User: How does a small protein grip a surface where charged side chains surround an exposed methionine and leucine? The target is the THUMP domain of tRNA sulfurtransferase from Pseudomonas syringae pv. tomato, and the design is a 92-residue minibinder.

Target: QGIRDRLSCMPGIANFLQVAEYPLGDMDDVVAKCKLHYADLLPGTMFSVRCKRAGRHDFSSMDVEKYVGSQLRMQCGAAGIELKKPDLVVRMEIRDQRLFVVHDQ

Starting binder: MKFTKEQLDSIGEEFYSLKGDKESAEEFAELLVNVEDPTEEQVNNAISFLKSKGITKSSFYKLSNLMDDLFNEIGEREELSILMQLVDDRYQ

Reply: It has to accommodate the target's basic R50, R53, K66, K84 and R91, acidic D63 and E65, and nonpolar M62 and L83. The starting binder meets them mainly with helices 4 and 5. All structures and effects of edits here are computed predictions, not measurements.

User: Does E40Q/I82F strengthen binding?

Reply: No, predicted binding gets weaker. Binder E40, in helix 3, has no steady partner, while I82, in helix 5, grazes target R50, L83 and K84. A phenyl ring may be too bulky there, but the variant has no reliable placement to confirm it.

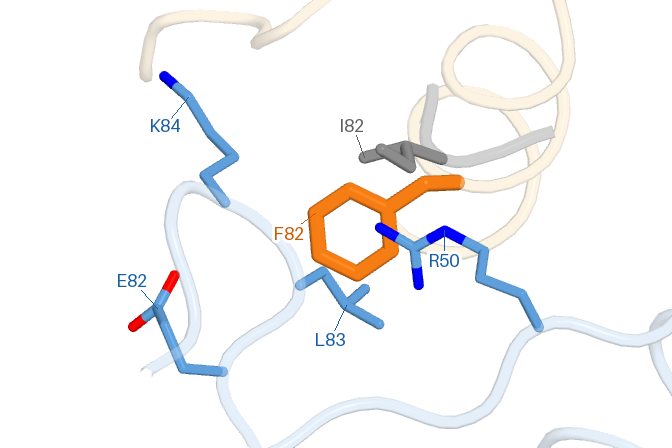
I82F is overlaid on the earlier pose, with the old side chain gray, the new one orange, and target R50, E82, L83 and K84 blue. These views use one predicted model apiece and draw its polar contacts as dashes; the text follows the consensus of the predictions, so the two can differ.

User: True or false: Y61F/E78R binds less tightly than the incumbent, the best design so far.

Reply: True, it is predicted to bind less tightly, and its pose is uncertain. Y61F removes the helix 4 hydroxyl that hydrogen-bonds to target D63. E78R puts a positive charge where helix 5 lies against target R50 and pairs with R91, plausibly causing repulsion.

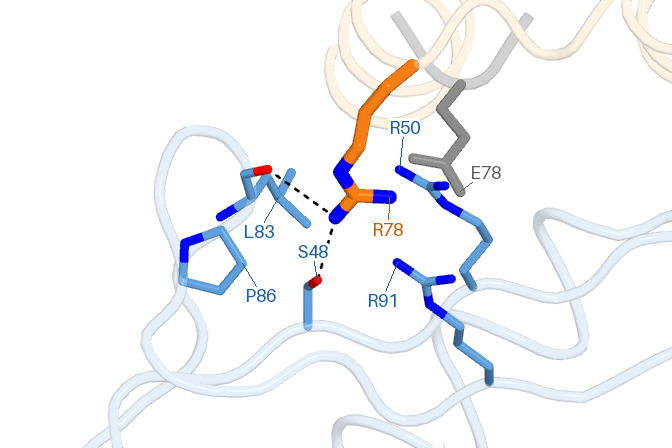
E78R is shown with target R50, L83 and R91.

User: Does S64L/Q85L make this a better binder?

Reply: No, it is predicted to be about the same, so the starting design stays. In helix 4, L64 rests against target M62, which serine only skims. In helix 5, L85 keeps glutamine's contacts with target M62 and L83 and adds R50, but gives up the hydrogen bond to E65. The pose shifts, pairing binder E40 and E73 with target K84 and R56 while separating binder D89 from target K66. Gains and losses may cancel.

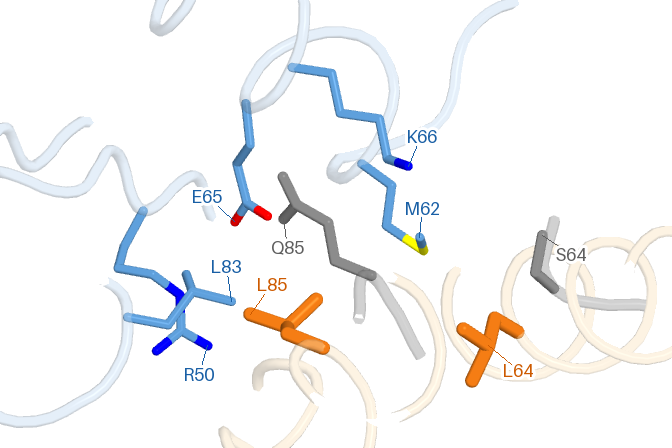
S64L/Q85L is shown with target R50, M62, E65 and L83.

User: Does P38S cost us anything?

Reply: Yes, some predicted binding is lost, and the variant cannot be placed confidently. Binder P38 hydrogen-bonds to target K84 through the backbone. Serine could do likewise, so the cause may be a looser loop.

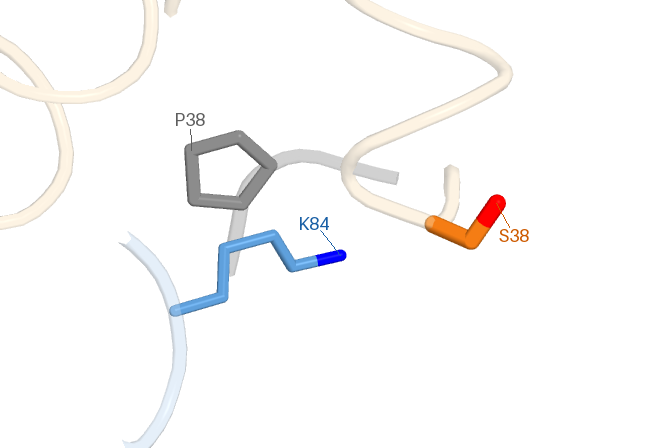
P38S is overlaid on the earlier pose beside target K84.

User: Does D69F/L86F strengthen binding?

Reply: No, computed binding weakens, with no dependable pose. D69F removes a salt bridge from helix 4 to target R53, and L86F enlarges a helix 5 side chain already resting on target L83. Lost charge or crowding could be responsible.

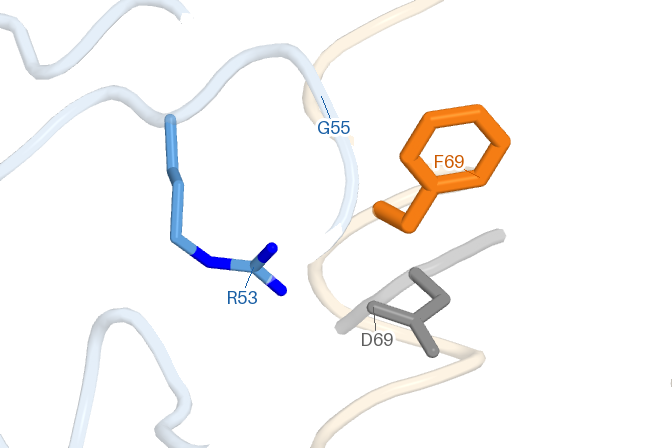
D69F is shown with target R53 and G55.

User: True or false: E40Q/S81T binds less tightly than the incumbent.

Reply: True, by prediction, and its placement is unclear. Binder E40 has no lasting contact and S81, in helix 5, only brushes target E65, so contacts don't explain it. Both variants carrying E40Q fare worse, but neither isolates it.

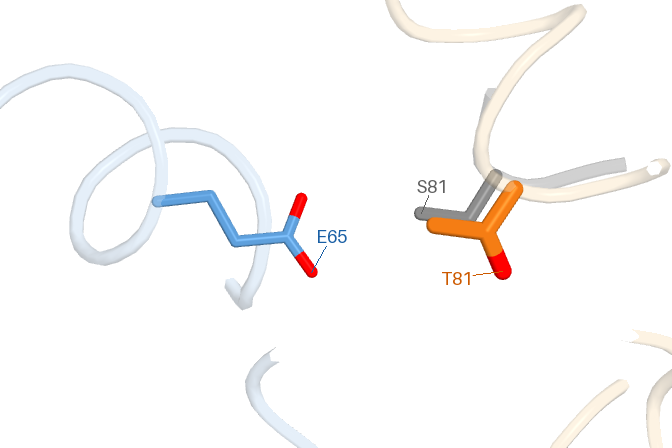
S81T is shown with target E65.

User: Does D69S/E76H make a better binder?

Reply: No, a worse one is predicted, without a settled pose. Binder E76, in a loop, has no steady partner at this stage. D69 again loses the charge that pairs with target R53, making it the likelier cause.

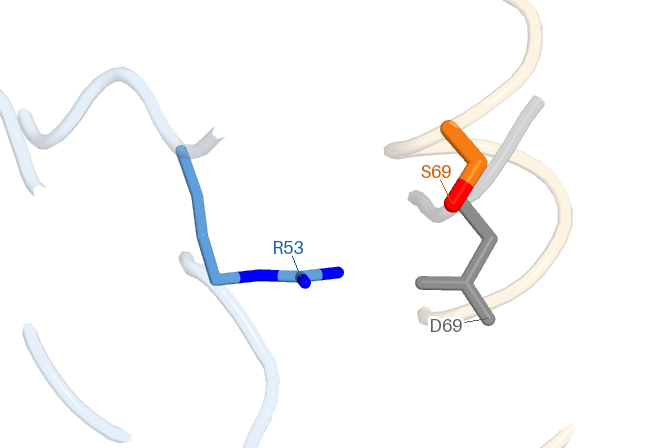
D69S is shown with target R53.

User: Does D37E/M84Q cost any binding?

Reply: Yes, modelled binding drops and the pose is uncertain. Binder D37, in a loop, just reaches target K84, and binder M84, in helix 5, skims target M62. Such light contacts offer little explanation.

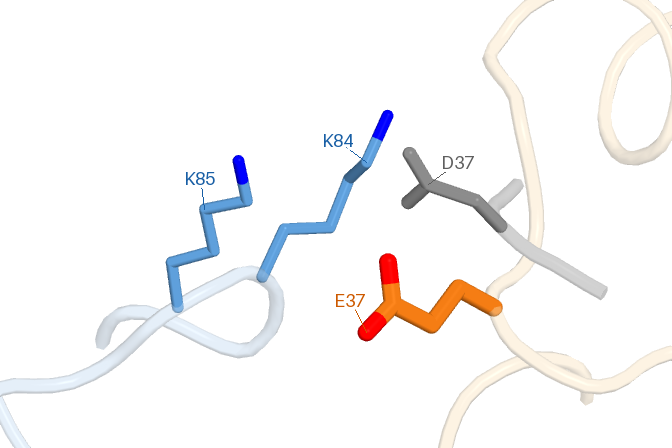
D37E is shown with target K84 and K85.

User: Does Y61F/D89H strengthen binding?

Reply: No, binding is expected to weaken. The hydroxyl that bonds to target D63 goes again, along with a helix 5 carboxylate that pairs with target K66. Either could matter, and there is no trustworthy pose to inspect.

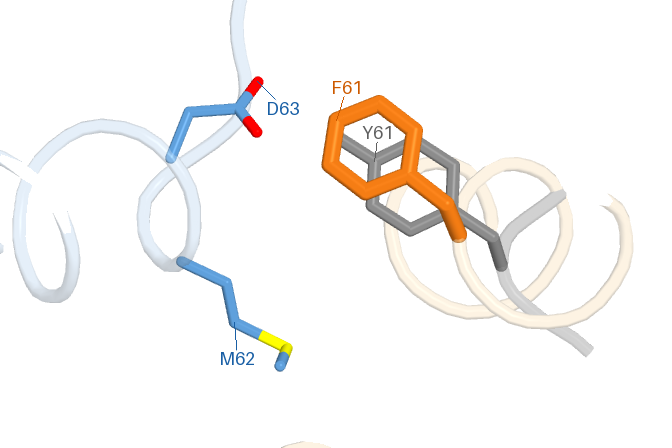
Y61F is shown with target M62 and D63.

User: True or false: A46L binds less tightly than the incumbent.

Reply: False; it is predicted to bind more tightly and becomes the incumbent. Neither alanine nor leucine at this helix 3 position steadily touches the target. Leucine might stabilize the binder's own fold, but that is conjecture.

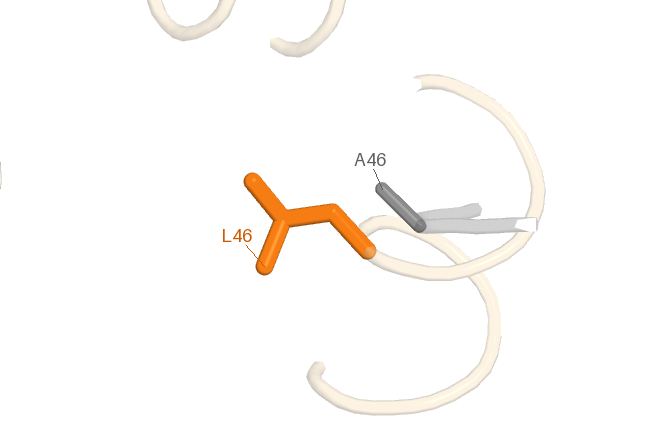
A46L is shown with no target residue near enough to draw.

User: Does adding N65F/D88H make a better binder?

Reply: No, a far worse one is predicted, with no reliable placement. In the incumbent, N65 in helix 4 lies against target S60, while D88 in helix 5 touches target M62 and pairs with K66. The rings may fit poorly, and histidine lacks the charge for that salt bridge.

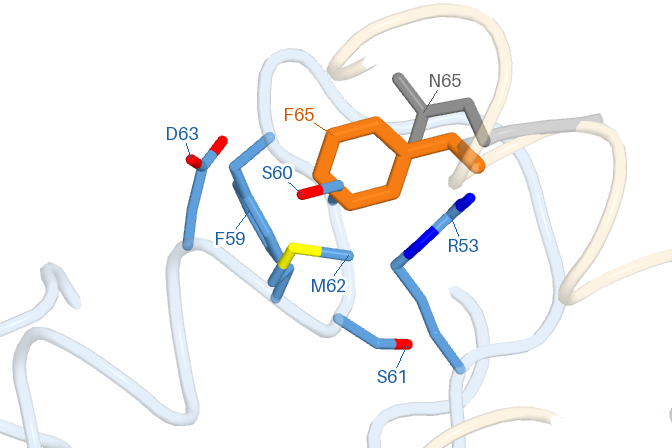
N65F is overlaid on the earlier pose near target R53, S60, M62 and D63.

User: Does Y61K/Q85W cost us anything?

Reply: No, it gains predicted binding, and both edits join A46L in the incumbent. Binder K61 turns tyrosine's hydrogen bond with target D63 into a salt bridge. W85 trades glutamine's hydrogen bond to target E65 for packing across E65 and K66, while still touching L83. Binder D68 also settles against target S60 and S61, and binder N72 hydrogen-bonds to that S61. Charge pairing and the broad indole may both help.

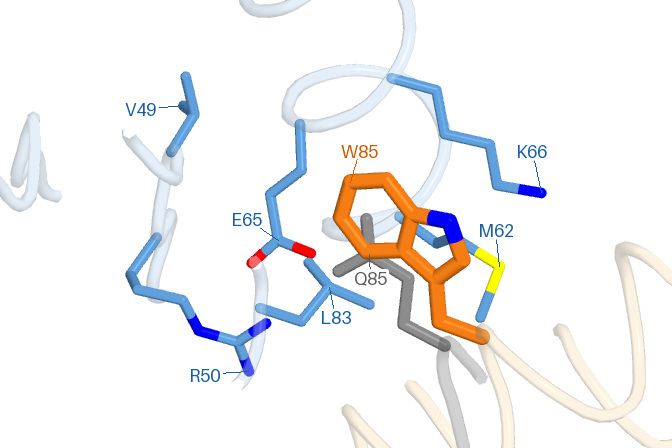
Q85W is shown with target M62, E65, K66 and L83.

User: Does D68G/E76H strengthen binding?

Reply: No, predicted binding gets far weaker and the pose becomes unreliable. Binder D68, in helix 4, pairs with target R53 and hydrogen-bonds to the backbone of S61 and M62. Glycine removes that side chain and may loosen the helix. Binder E76 by now forms salt bridges with target K52 and R91, so replacing it could hurt too.

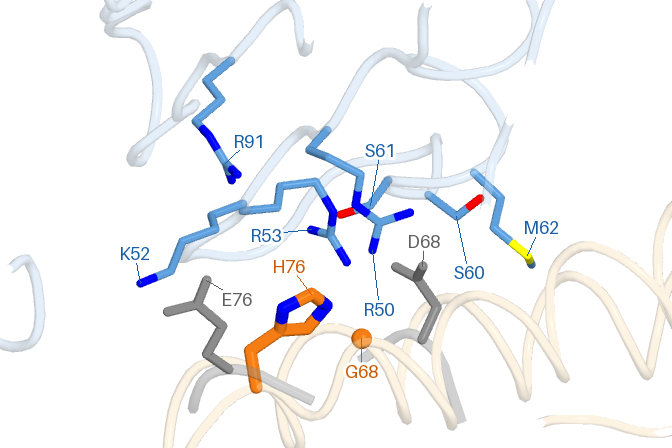
D68G/E76H is shown with target K52, R53, S61, M62 and R91.

User: True or false: N72F/M84A binds less tightly than the incumbent.

Reply: True, far less tightly in the prediction. Binder N72, in helix 4, hydrogen-bonds to target S61 and the backbone of R53. Phenylalanine cannot, and leans on target K52 instead. Binder position 84 only grazes target M62 either way, which points toward N72F without proving it.

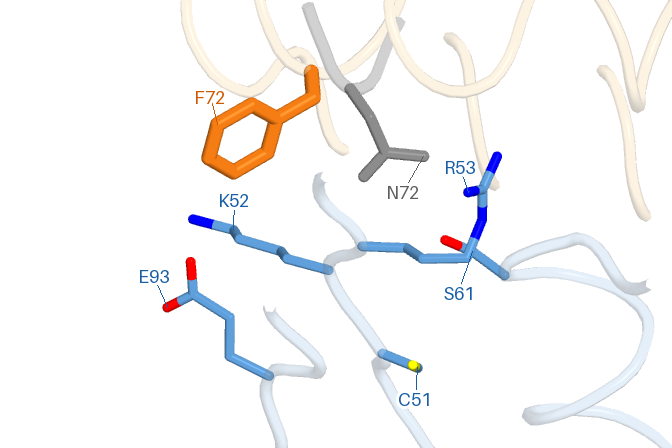
N72F is shown with target K52, R53 and S61.

User: Does L86V make a better binder?

Reply: No, the computed binding is far worse. Leucine sits against target L83, which the shorter valine scarcely reaches. Binder N72 also loses its packing with target R53 and its bond to S61, while binder W85 leaves target E65 and gains a backbone hydrogen bond to K66. Leucine's reach seems to help seat the wider interface.

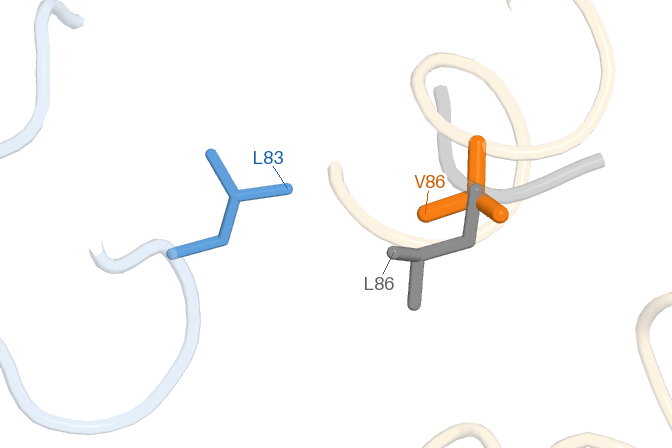
L86V is shown with target L83.

User: Does P38A/N72Q cost any binding?

Reply: No, predicted binding improves, and both edits are kept. A38 retains the backbone hydrogen bond to target K84, so proline is not essential, whatever disfavors serine. The longer Q72 gives up asparagine's hydrogen bonds, lies along target R53 and A54, and bonds to the backbone of G55, which may suit this strand and loop better. Binder E76 gains a salt bridge to target R50, and binder W85 a backbone bond to target K66. Binder W85 and D89 lose their contacts with target E65 and K66, respectively. Neither edit can take sole credit.

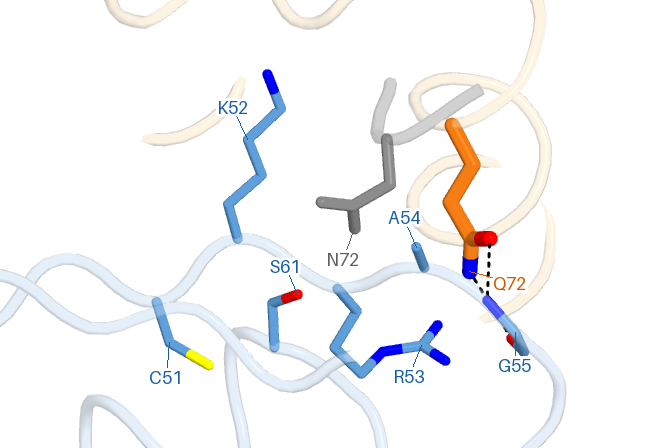
N72Q is shown with target R53, A54, G55 and S61.

User: Which design is best overall?

Reply: P38A/A46L/Y61K/N72Q/Q85W, which has a confidently modelled interface and is predicted to bind far better than the start.

Its sequence: MKFTKEQLDSIGEEFYSLKGDKESAEEFAELLVNVEDATEEQVNNLISFLKSKGITKSSFKKLSNLMDDLFQEIGEREELSILMWLVDDRYQ

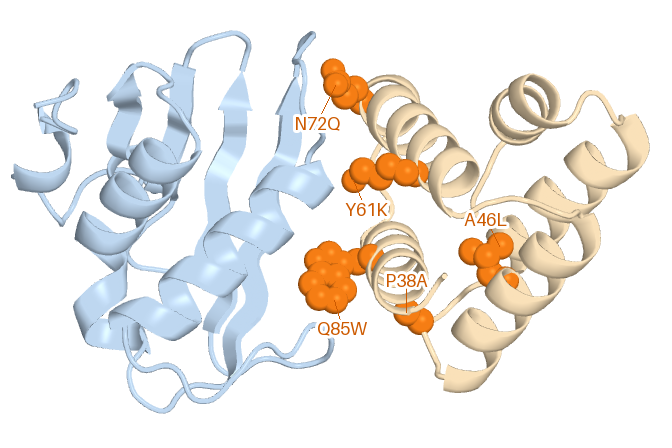
The final complex shows the target in pale blue and the binder in pale orange, with side chains changed from the start as orange spheres.

User: What does this target want from a binder?

Reply: The predictions favor acids facing its basic residues: binder D68 and D69 at target R53, E76 and E78 at target R50, D88 at target K66, and D37 at target K84. They also favor lysine at binder 61 opposite target D63, and an amide at binder 72 that reaches the target's backbone. Binder W85 covers target M62 and L83, with binder I82 and L86 also meeting that leucine. Away from the interface, leucine is preferred to alanine at binder 46.

The clearest thing to avoid is shortening binder L86 to valine, and serine at 38 is also disfavored. Paired edits suggest, less firmly, avoiding loss of the interface acids and phenylalanine at the binder's polar positions 61, 65 and 72.